Q: The target is a two-component system response regulator from Verrucomicrobiota.

Target sequence: MAHILIIDDDPGVRGVLKAMLERAGYDVAAGGGGVEGLKLAHARRPDLVLLDIEMPGMNGFDVCSLIKTDTALASVPVVIMTGRPIAGVPARAQAVGAVDLLAKPFERDSLLRKVGAYLAGGVAGR

Starting minibinder sequence: MEPYVSFSDVVFLARLYPRLVAALERDPGDRALRGLVERVRGYLQAAIRQYLRQRRSGYPPDDQ

Co-folded model of the target and the binder:
């Protein structure tokens, strides 16, 4: 069973994503901030991280960089989520090693398809 | 209201920061890593200040 970590300071977004992914058969942990998310990732290595960049406190791009700098977590795919896909965000996401950038709000079937593809990436996601 | 900071949060950052400094020392020309080190130092300093502020206020109660 794949383990997905959600890092998003919005409890509504965390709740919707967690319920959606659990209903699809995934094991889900959710952190409300960057430090909490990193602690969760270290406690149990996730197979995928869904990471909001618009969080107070620790910058979501820094969270991604910290994941990719840690040898224990560096191979974990990180997908950055944003409600504000302004200029520069895609380039920064790529620069910090994120595998994709998704805009909020999510279309359910598209999100689940992409999640499946990222997890199957070690098995040839399509 | 400012986000709550636990002692565990402070300890996590305090352990993380020197690991990043050591990584930078192995690759001192890495500008991106240097920036990250600086920002994590800031996060640690902010967490320490907030944690100490919380302990001095009536919010939350002291060492229960």
């Amino acid at each position: 069973m794949a383990h997905i970590l959600i890092i998003d300071d919005d409890p509504g977004v965390r709740g919707v994503l967690k319920a959606m992914l659990e209903r699809a058969g995934y094991d889900v942990a959710a952190g409300g901030g960057g430090v909490e998310g990193l602690k969760l990732a270290h406690a149990r290595r996730p197979d995928l991280v869904l990471l909001d960049i618009e969080m107070p406190g620790m910058n979501g791009f820094d969270v991604c960089s910290l994941i990719k700098t840690d040898t224990a977590l560096a191979s974990v795919p990180v997908v950055i989520m944003t409600g504000r896909p302004i200029a520069g965000v895609p380039a920064r996401a790529q620069a910090v090693g994120a595998v994709d950038l998704l805009a909020k709000p999510f279309e359910r079937d598209s999100l689940l398809r992409k999640v499946g593809a990222y997890l199957a990436g070690g098995v040839a996601g399509r | 209201m400012e986000p709550y900071v636990s002692f565990s949060d402070v300890v996590f950052l305090a352990r993380l920061y020197p690991r990043l400094v050591a990584a930078l020392e192995r690759d001192p020309g890495d500008r991106a890593l240097r920036g990250l080190v600086e920002r994590v130092r800031g996060y640690l300093q902010a967490a320490i200040r907030q944690y100490l502020r919380q302990r001095r206020s009536g919010y939350p109660p002291d060492d229960q």

A: The structures described here, and every verdict on whether binding rises, falls or holds, are computed rather than measured.

Q: With the starting design as the reference, what does methionine in place of Arg15, in the binder's first helix, do?

A: Predicted binding is weaker. Arg15 has no lasting contact with the target, and the variant cannot be placed on the target with confidence, so the contacts do not explain the loss.

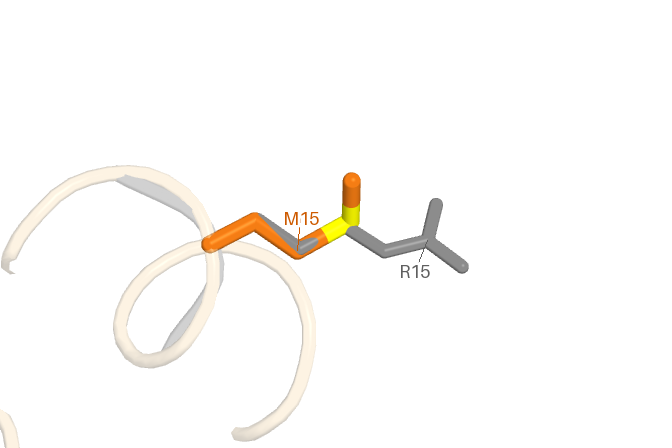
Methionine in place of Arg15, overlaid on the reference pose, with the old side chain gray and the new one orange; target residues, blue in these close-ups, are too distant to appear. Here and below, any dashes link polar atoms that lie close in one sampled model; only those that persist from model to model count as bonds in the text.

Q: What about asparagine in place of the binder's own Asp62, in a loop?

A: The calculation finds little difference. Neither side chain engages the target steadily, so this negative charge seems dispensable. The swap is not kept.

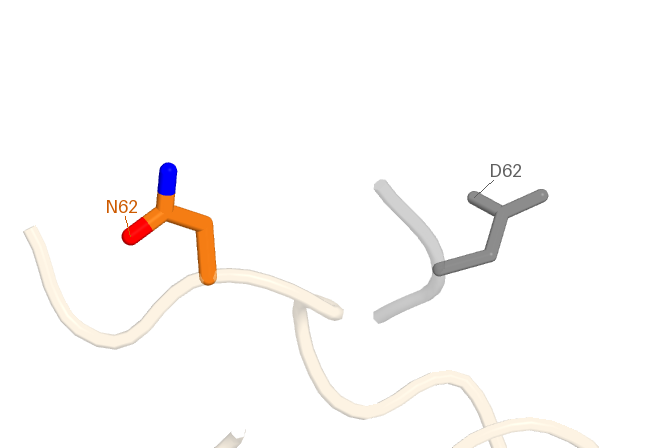
Asparagine in place of binder Asp62, with no target residue near enough to draw.

Q: How does methionine fare in place of Asp9, in the first helix?

A: It is disfavored by the calculation. Asp9 rests against target Val35 and forms a salt bridge with target Lys39, while the variant has no reliable pose. Methionine could suit the valine, but it cannot pair with the lysine's positive charge, which may account for the loss.

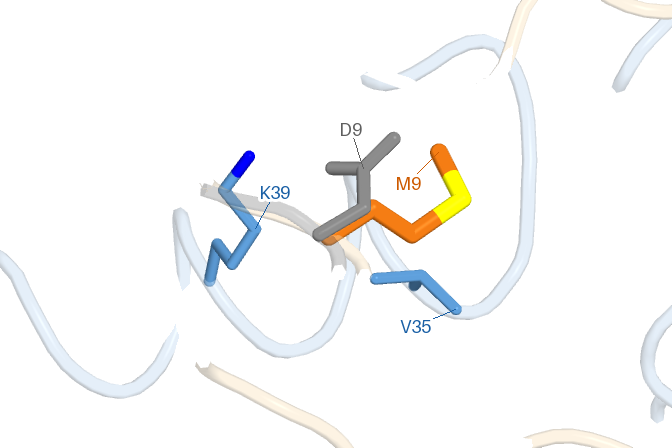
Methionine in place of Asp9, overlaid on the reference pose beside target Val35 and Lys39.

Q: Suppose histidine goes in place of Ser6, in a loop, and isoleucine in place of Arg39, in the second helix?

A: The pair brings a predicted loss. Ser6 only grazes target Lys39, whereas binder Arg39 lies against target Asp62 and makes a salt bridge to it. How the variant sits is uncertain. Removing that bridge is a plausible cause, but the effects of the two swaps cannot be separated.

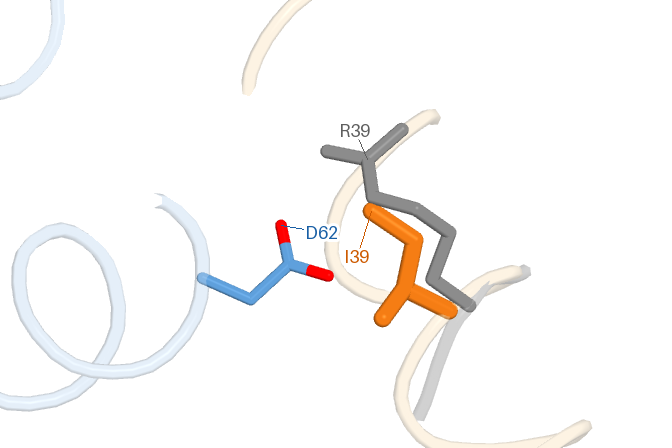
Isoleucine in place of Arg39, overlaid on the reference pose near target Asp62.

Q: And aspartate in place of Leu36, in the second helix?

A: Predicted binding weakens. Leu36 nestles against Asp62, Ser65 and Leu66 on a target helix, and no dependable pose emerges with aspartate. A carboxylate is costly to bury, and here it would probably also be repelled by the target's Asp62.

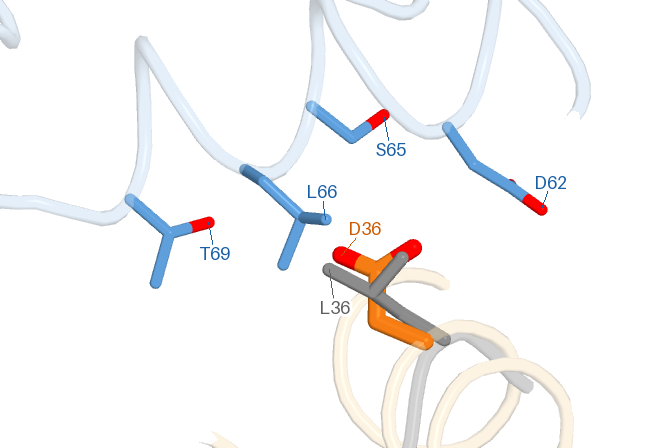
Aspartate in place of Leu36, overlaid on the reference pose with target Asp62, Ser65, Leu66 and Thr69.

Q: What happens with phenylalanine in place of Tyr43, further along that helix?

A: The calculation disfavors it. Tyr43 presses against target Met58 and Asp62, and hydrogen bonds to both that aspartate and the backbone of target Asn59. The variant has no trustworthy placement. Phenylalanine keeps the ring and lacks only the hydroxyl, which suggests that the hydrogen bonds matter.

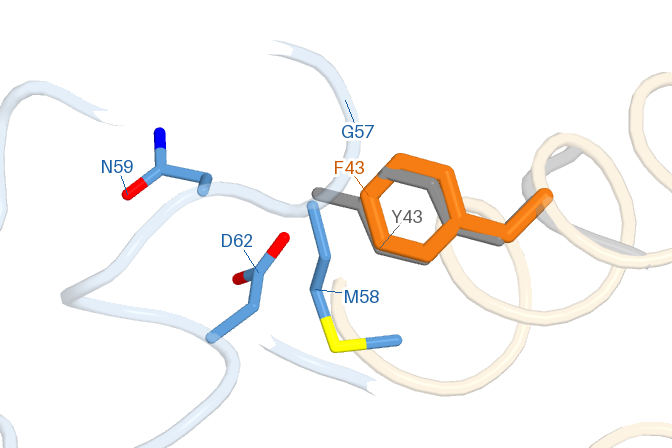
Phenylalanine in place of Tyr43, overlaid on the reference pose with target Gly57, Met58, Asn59 and Asp62.

Q: What does alanine in place of Asp27, in a binder loop, do?

A: Predicted binding stays about level. Neither residue makes a stable contact with the target, and the starting design remains the reference.

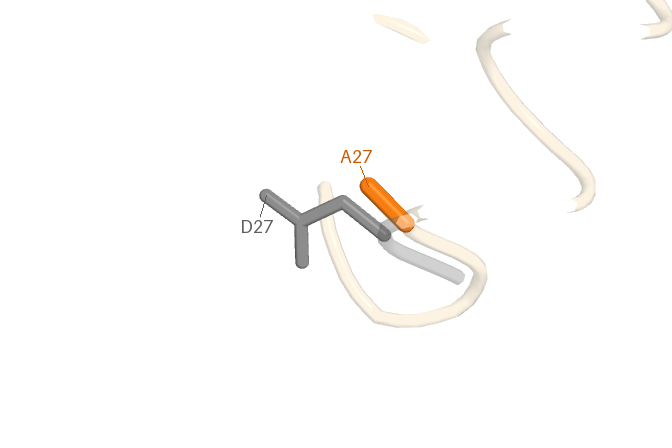
Alanine in place of Asp27, with no target residue within drawing range.

Q: How about lysine in place of Ala23, in the first helix?

A: That is a large predicted gain. Ala23 has no steady hold on the target, but Lys23 lies against target Thr69. Its long side chain probably spans a gap that alanine cannot, extending the interface along the target helix that carries Leu66. The modelled contact is packing, with no salt bridge. This variant becomes the reference.

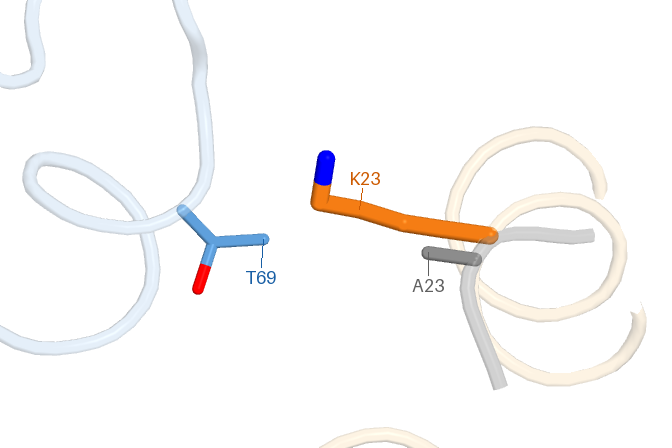
Lysine in place of Ala23, beside target Thr69.

Q: What comes of arginine in place of Tyr43?

A: Predicted binding is much weaker. Where tyrosine offers ring packing and hydrogen bonds around target Met58, Asn59 and Asp62, arginine leaves the binder's position uncertain. It could in principle pair with the aspartate, but a flexible charged chain apparently cannot stand in for a rigid ring tipped with a hydroxyl.

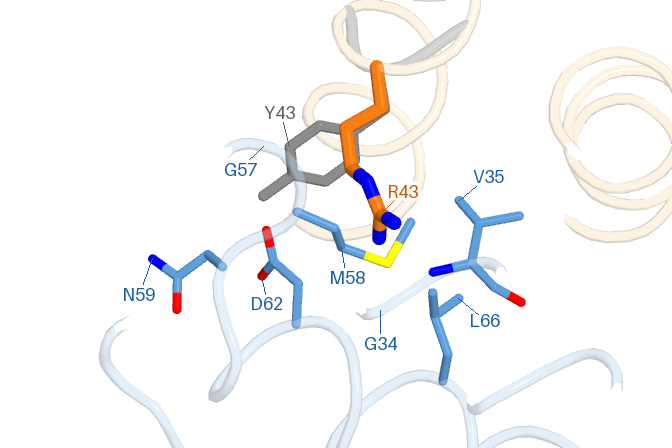
Arginine in place of Tyr43, overlaid on the reference pose among target residues including Met58, Asn59 and Asp62.

Q: What if methionine in place of Arg15 is combined with histidine in place of the loop residue Pro60?

A: The combination is favored by the calculation. Neither position contacts the target steadily, before or after, although binder Tyr43 now also touches target Gly57. Any effect is presumably indirect. Met15 alone is a predicted loss in the starting design, and His60 has no variant of its own, so neither can take the credit. Both join Lys23 in the new reference.

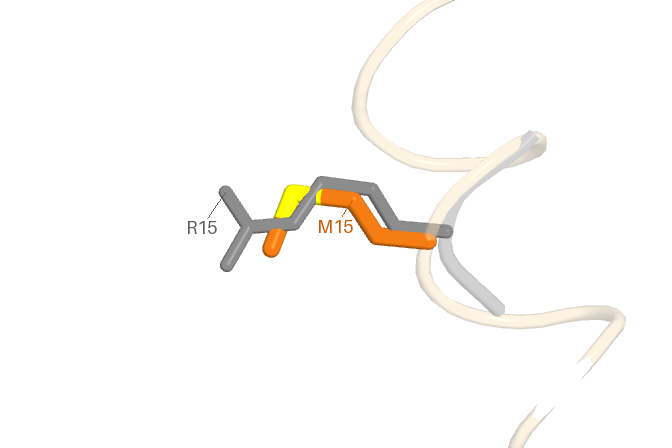
Methionine in place of Arg15, with no target residue close enough to show.

Q: And arginine in place of Pro3, in a loop, together with leucine in place of Phe12, in the first helix?

A: The result is a large predicted loss. Position 3 has no persistent target contact in either form. Phe12 covers target Leu38, Lys39 and His42; leucine keeps the first two and adds Val35, but lets go of His42. Binder Leu16 also loses target Leu66. The smaller side chain may seat the helix differently, though this variant cannot divide the blame between the swaps.

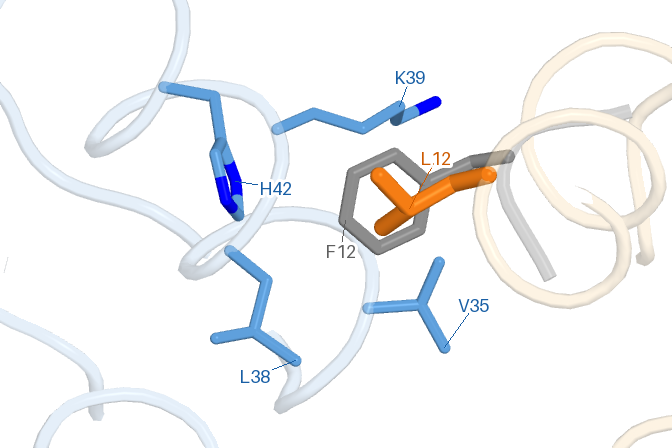
Leucine in place of Phe12, with target Val35, Leu38, Lys39 and His42.

Q: How does glutamate do in place of Arg31, in the second helix?

A: It is neither favored nor disfavored. Neither residue has a steady target partner, which may be why reversing the charge is tolerated. Binder Phe12 picks up a contact with target Val35 to no evident benefit, and the reference stays as it is.

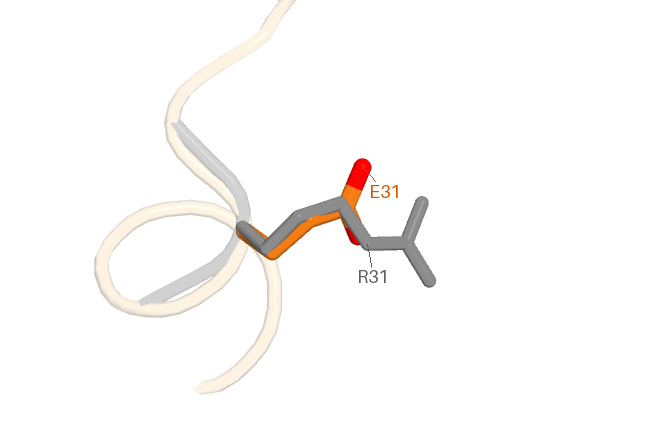
Glutamate in place of Arg31, with no target residue near enough to appear.

Q: What about alanine in place of Leu52, in the same helix?

A: Predicted binding is stronger. Neither leucine nor alanine makes a lasting contact with the target here, so the contacts offer no explanation. Ala52 is carried into the reference.

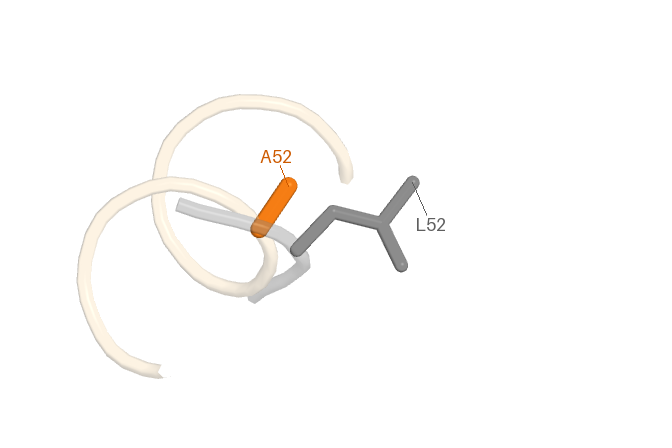
Alanine in place of Leu52, with no target residue close enough to draw.

Q: Suppose leucine in place of Phe12 comes with alanine in place of its neighbor Leu13?

A: The calculation strongly disfavors that. In the reference, Phe12 meets target Leu38, Lys39 and His42, and Leu13 meets target Val35. With both shortened, no convincing pose is found. Together the swaps probably remove too much of the nonpolar surface facing this target helix.

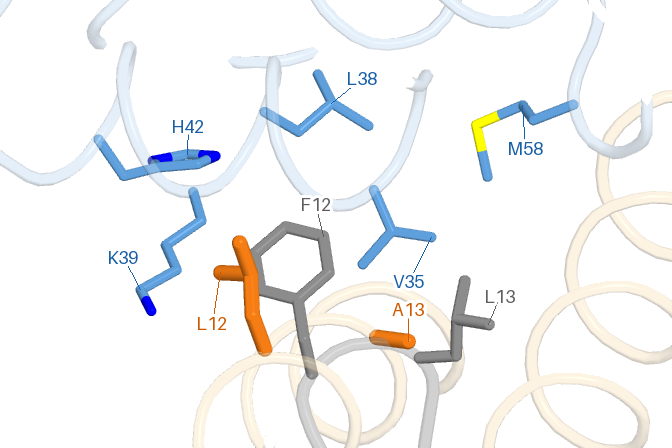
Leucine in place of Phe12 and alanine in place of Leu13, with target Val35, Leu38, Lys39, His42 and Met58.

Q: What does glycine in place of Leu36 do?

A: Predicted binding becomes far weaker. Glycine retains none of leucine's packing against target Asp62, Ser65 and Leu66. Binder Arg39 also stops packing against target Asp62, and Tyr43 loses its hydrogen bond to the backbone of target Asn59. Taken with the aspartate result, this suggests a need for nonpolar bulk, and glycine may loosen the helix as well.

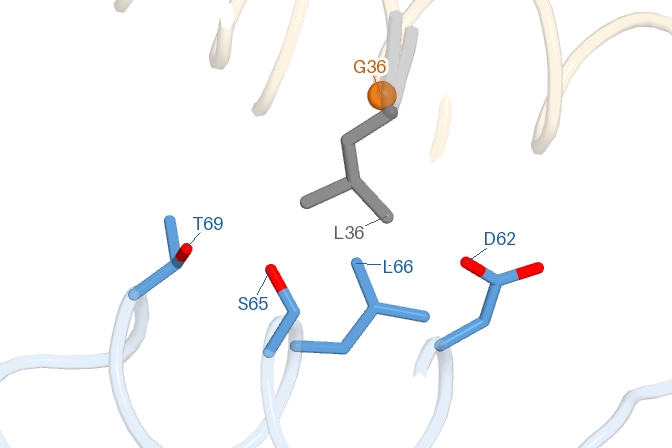
Glycine in place of Leu36, with target Asp62, Ser65, Leu66 and Thr69.

Q: And histidine in place of Tyr43?

A: A large predicted loss follows. Histidine still touches target Met58 and hydrogen bonds to target Asp62, but the packing against that aspartate and the bond to the Asn59 backbone are gone. The shorter side chain probably cannot reach all of tyrosine's partners. Like phenylalanine and arginine, it supplies only part of tyrosine's chemistry.

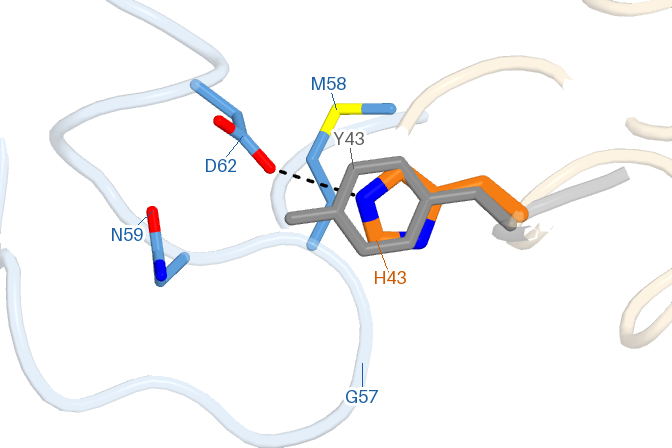
Histidine in place of Tyr43, with target Gly57, Met58, Asn59 and Asp62.

Q: What is the effect of alanine in place of Arg26, in the first helix?

A: Predicted binding is essentially unchanged. The position has no stable contact with the target either way, and the reference keeps its arginine.

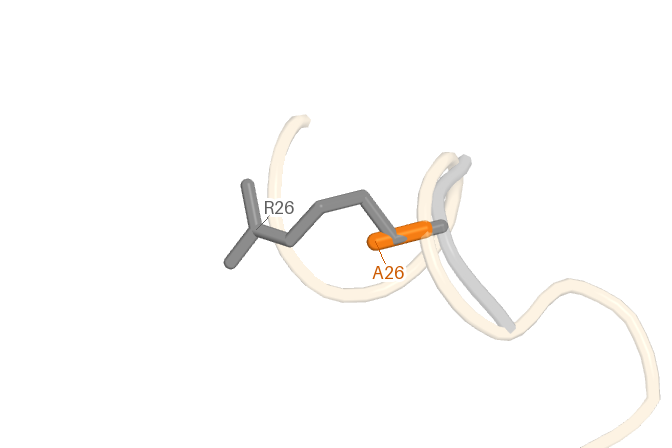
Alanine in place of Arg26, with no target residue in drawing range.

Q: How does methionine fare in place of Phe12?

A: It gives a predicted loss. Methionine keeps the contacts with target Leu38, Lys39 and His42 and adds Val35, yet binder Leu16 again parts from target Leu66. Touching the same residues is apparently not enough: the flat, rigid ring may position the first helix in a way that a flexible chain does not.

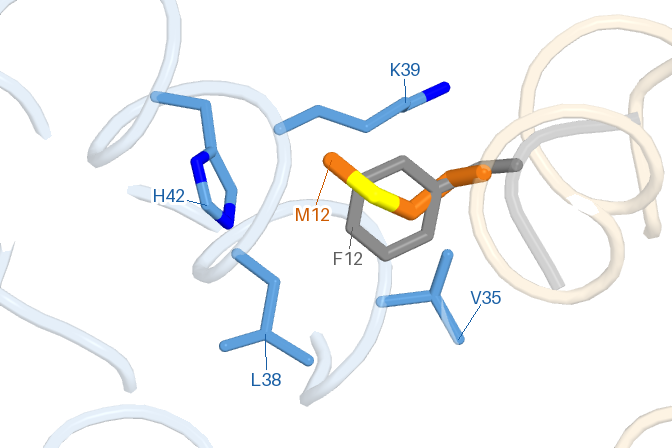
Methionine in place of Phe12, with target Val35, Leu38, Lys39 and His42.

Q: What about leucine in place of Phe12 on its own?

A: This swap is disfavored by the calculation. Leucine holds target Leu38 and Lys39 but not His42, and the contact between binder Leu16 and target Leu66 disappears. A new hydrogen bond from binder Ser6 to target Lys39 does not compensate. The loss is smaller than when Ala13 accompanies it on the same reference, which suggests that Leu13 contributes too.

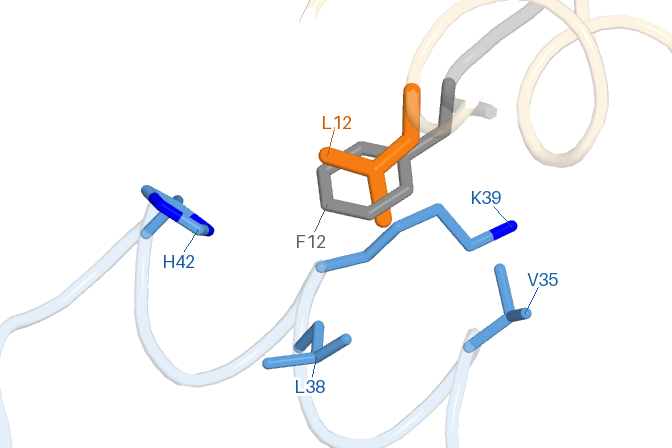
Leucine in place of Phe12, beside target Val35, Leu38, Lys39 and His42.

Q: Which design comes out best overall?

A: The one with lysine in place of Ala23, methionine in place of Arg15, histidine in place of Pro60 and alanine in place of Leu52. Its predicted binding is much stronger than the starting design's, and its interface is modelled with confidence.

Its sequence: MEPYVSFSDVVFLAMLYPRLVAKLERDPGDRALRGLVERVRGYLQAAIRQYARQRRSGYHPDDQ

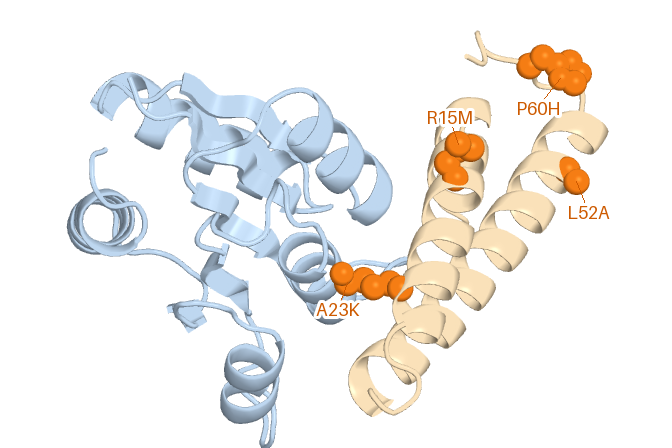
The whole final complex, with the target pale blue, the binder pale orange and the side chains that differ from the start as orange spheres.

Q: So what does this target want from a binder?

A: The predictions favor nonpolar packing against two target helices, supported by well-placed polar groups. Facing target Val35, Leu38, Lys39 and His42, they prefer an aromatic ring at binder position 12, leucine at 13 and aspartate at 9, which joins Ser8 in engaging the lysine.

On the other target helix, Leu66 is covered by binder Leu16, Leu20, Leu36 and Val40, though only Leu36 is probed by swaps. A long side chain at 23, here lysine reaching target Thr69, gives the largest predicted gain. Binder Arg39 pairs with target Asp62, despite lying near the like charge of target Arg92 in the final model. Position 43 calls for tyrosine, whose ring and hydroxyl link that aspartate to the target loop holding Met58 and Asn59.

The predictions argue against replacing Tyr43, trading the ring at 12 for leucine or methionine, putting aspartate or glycine at 36, or giving up the salt bridge at 9 and possibly the one at 39. Swaps at positions without target contacts are often neutral, but they can move predicted binding either way, so each needs checking in the design that will carry it.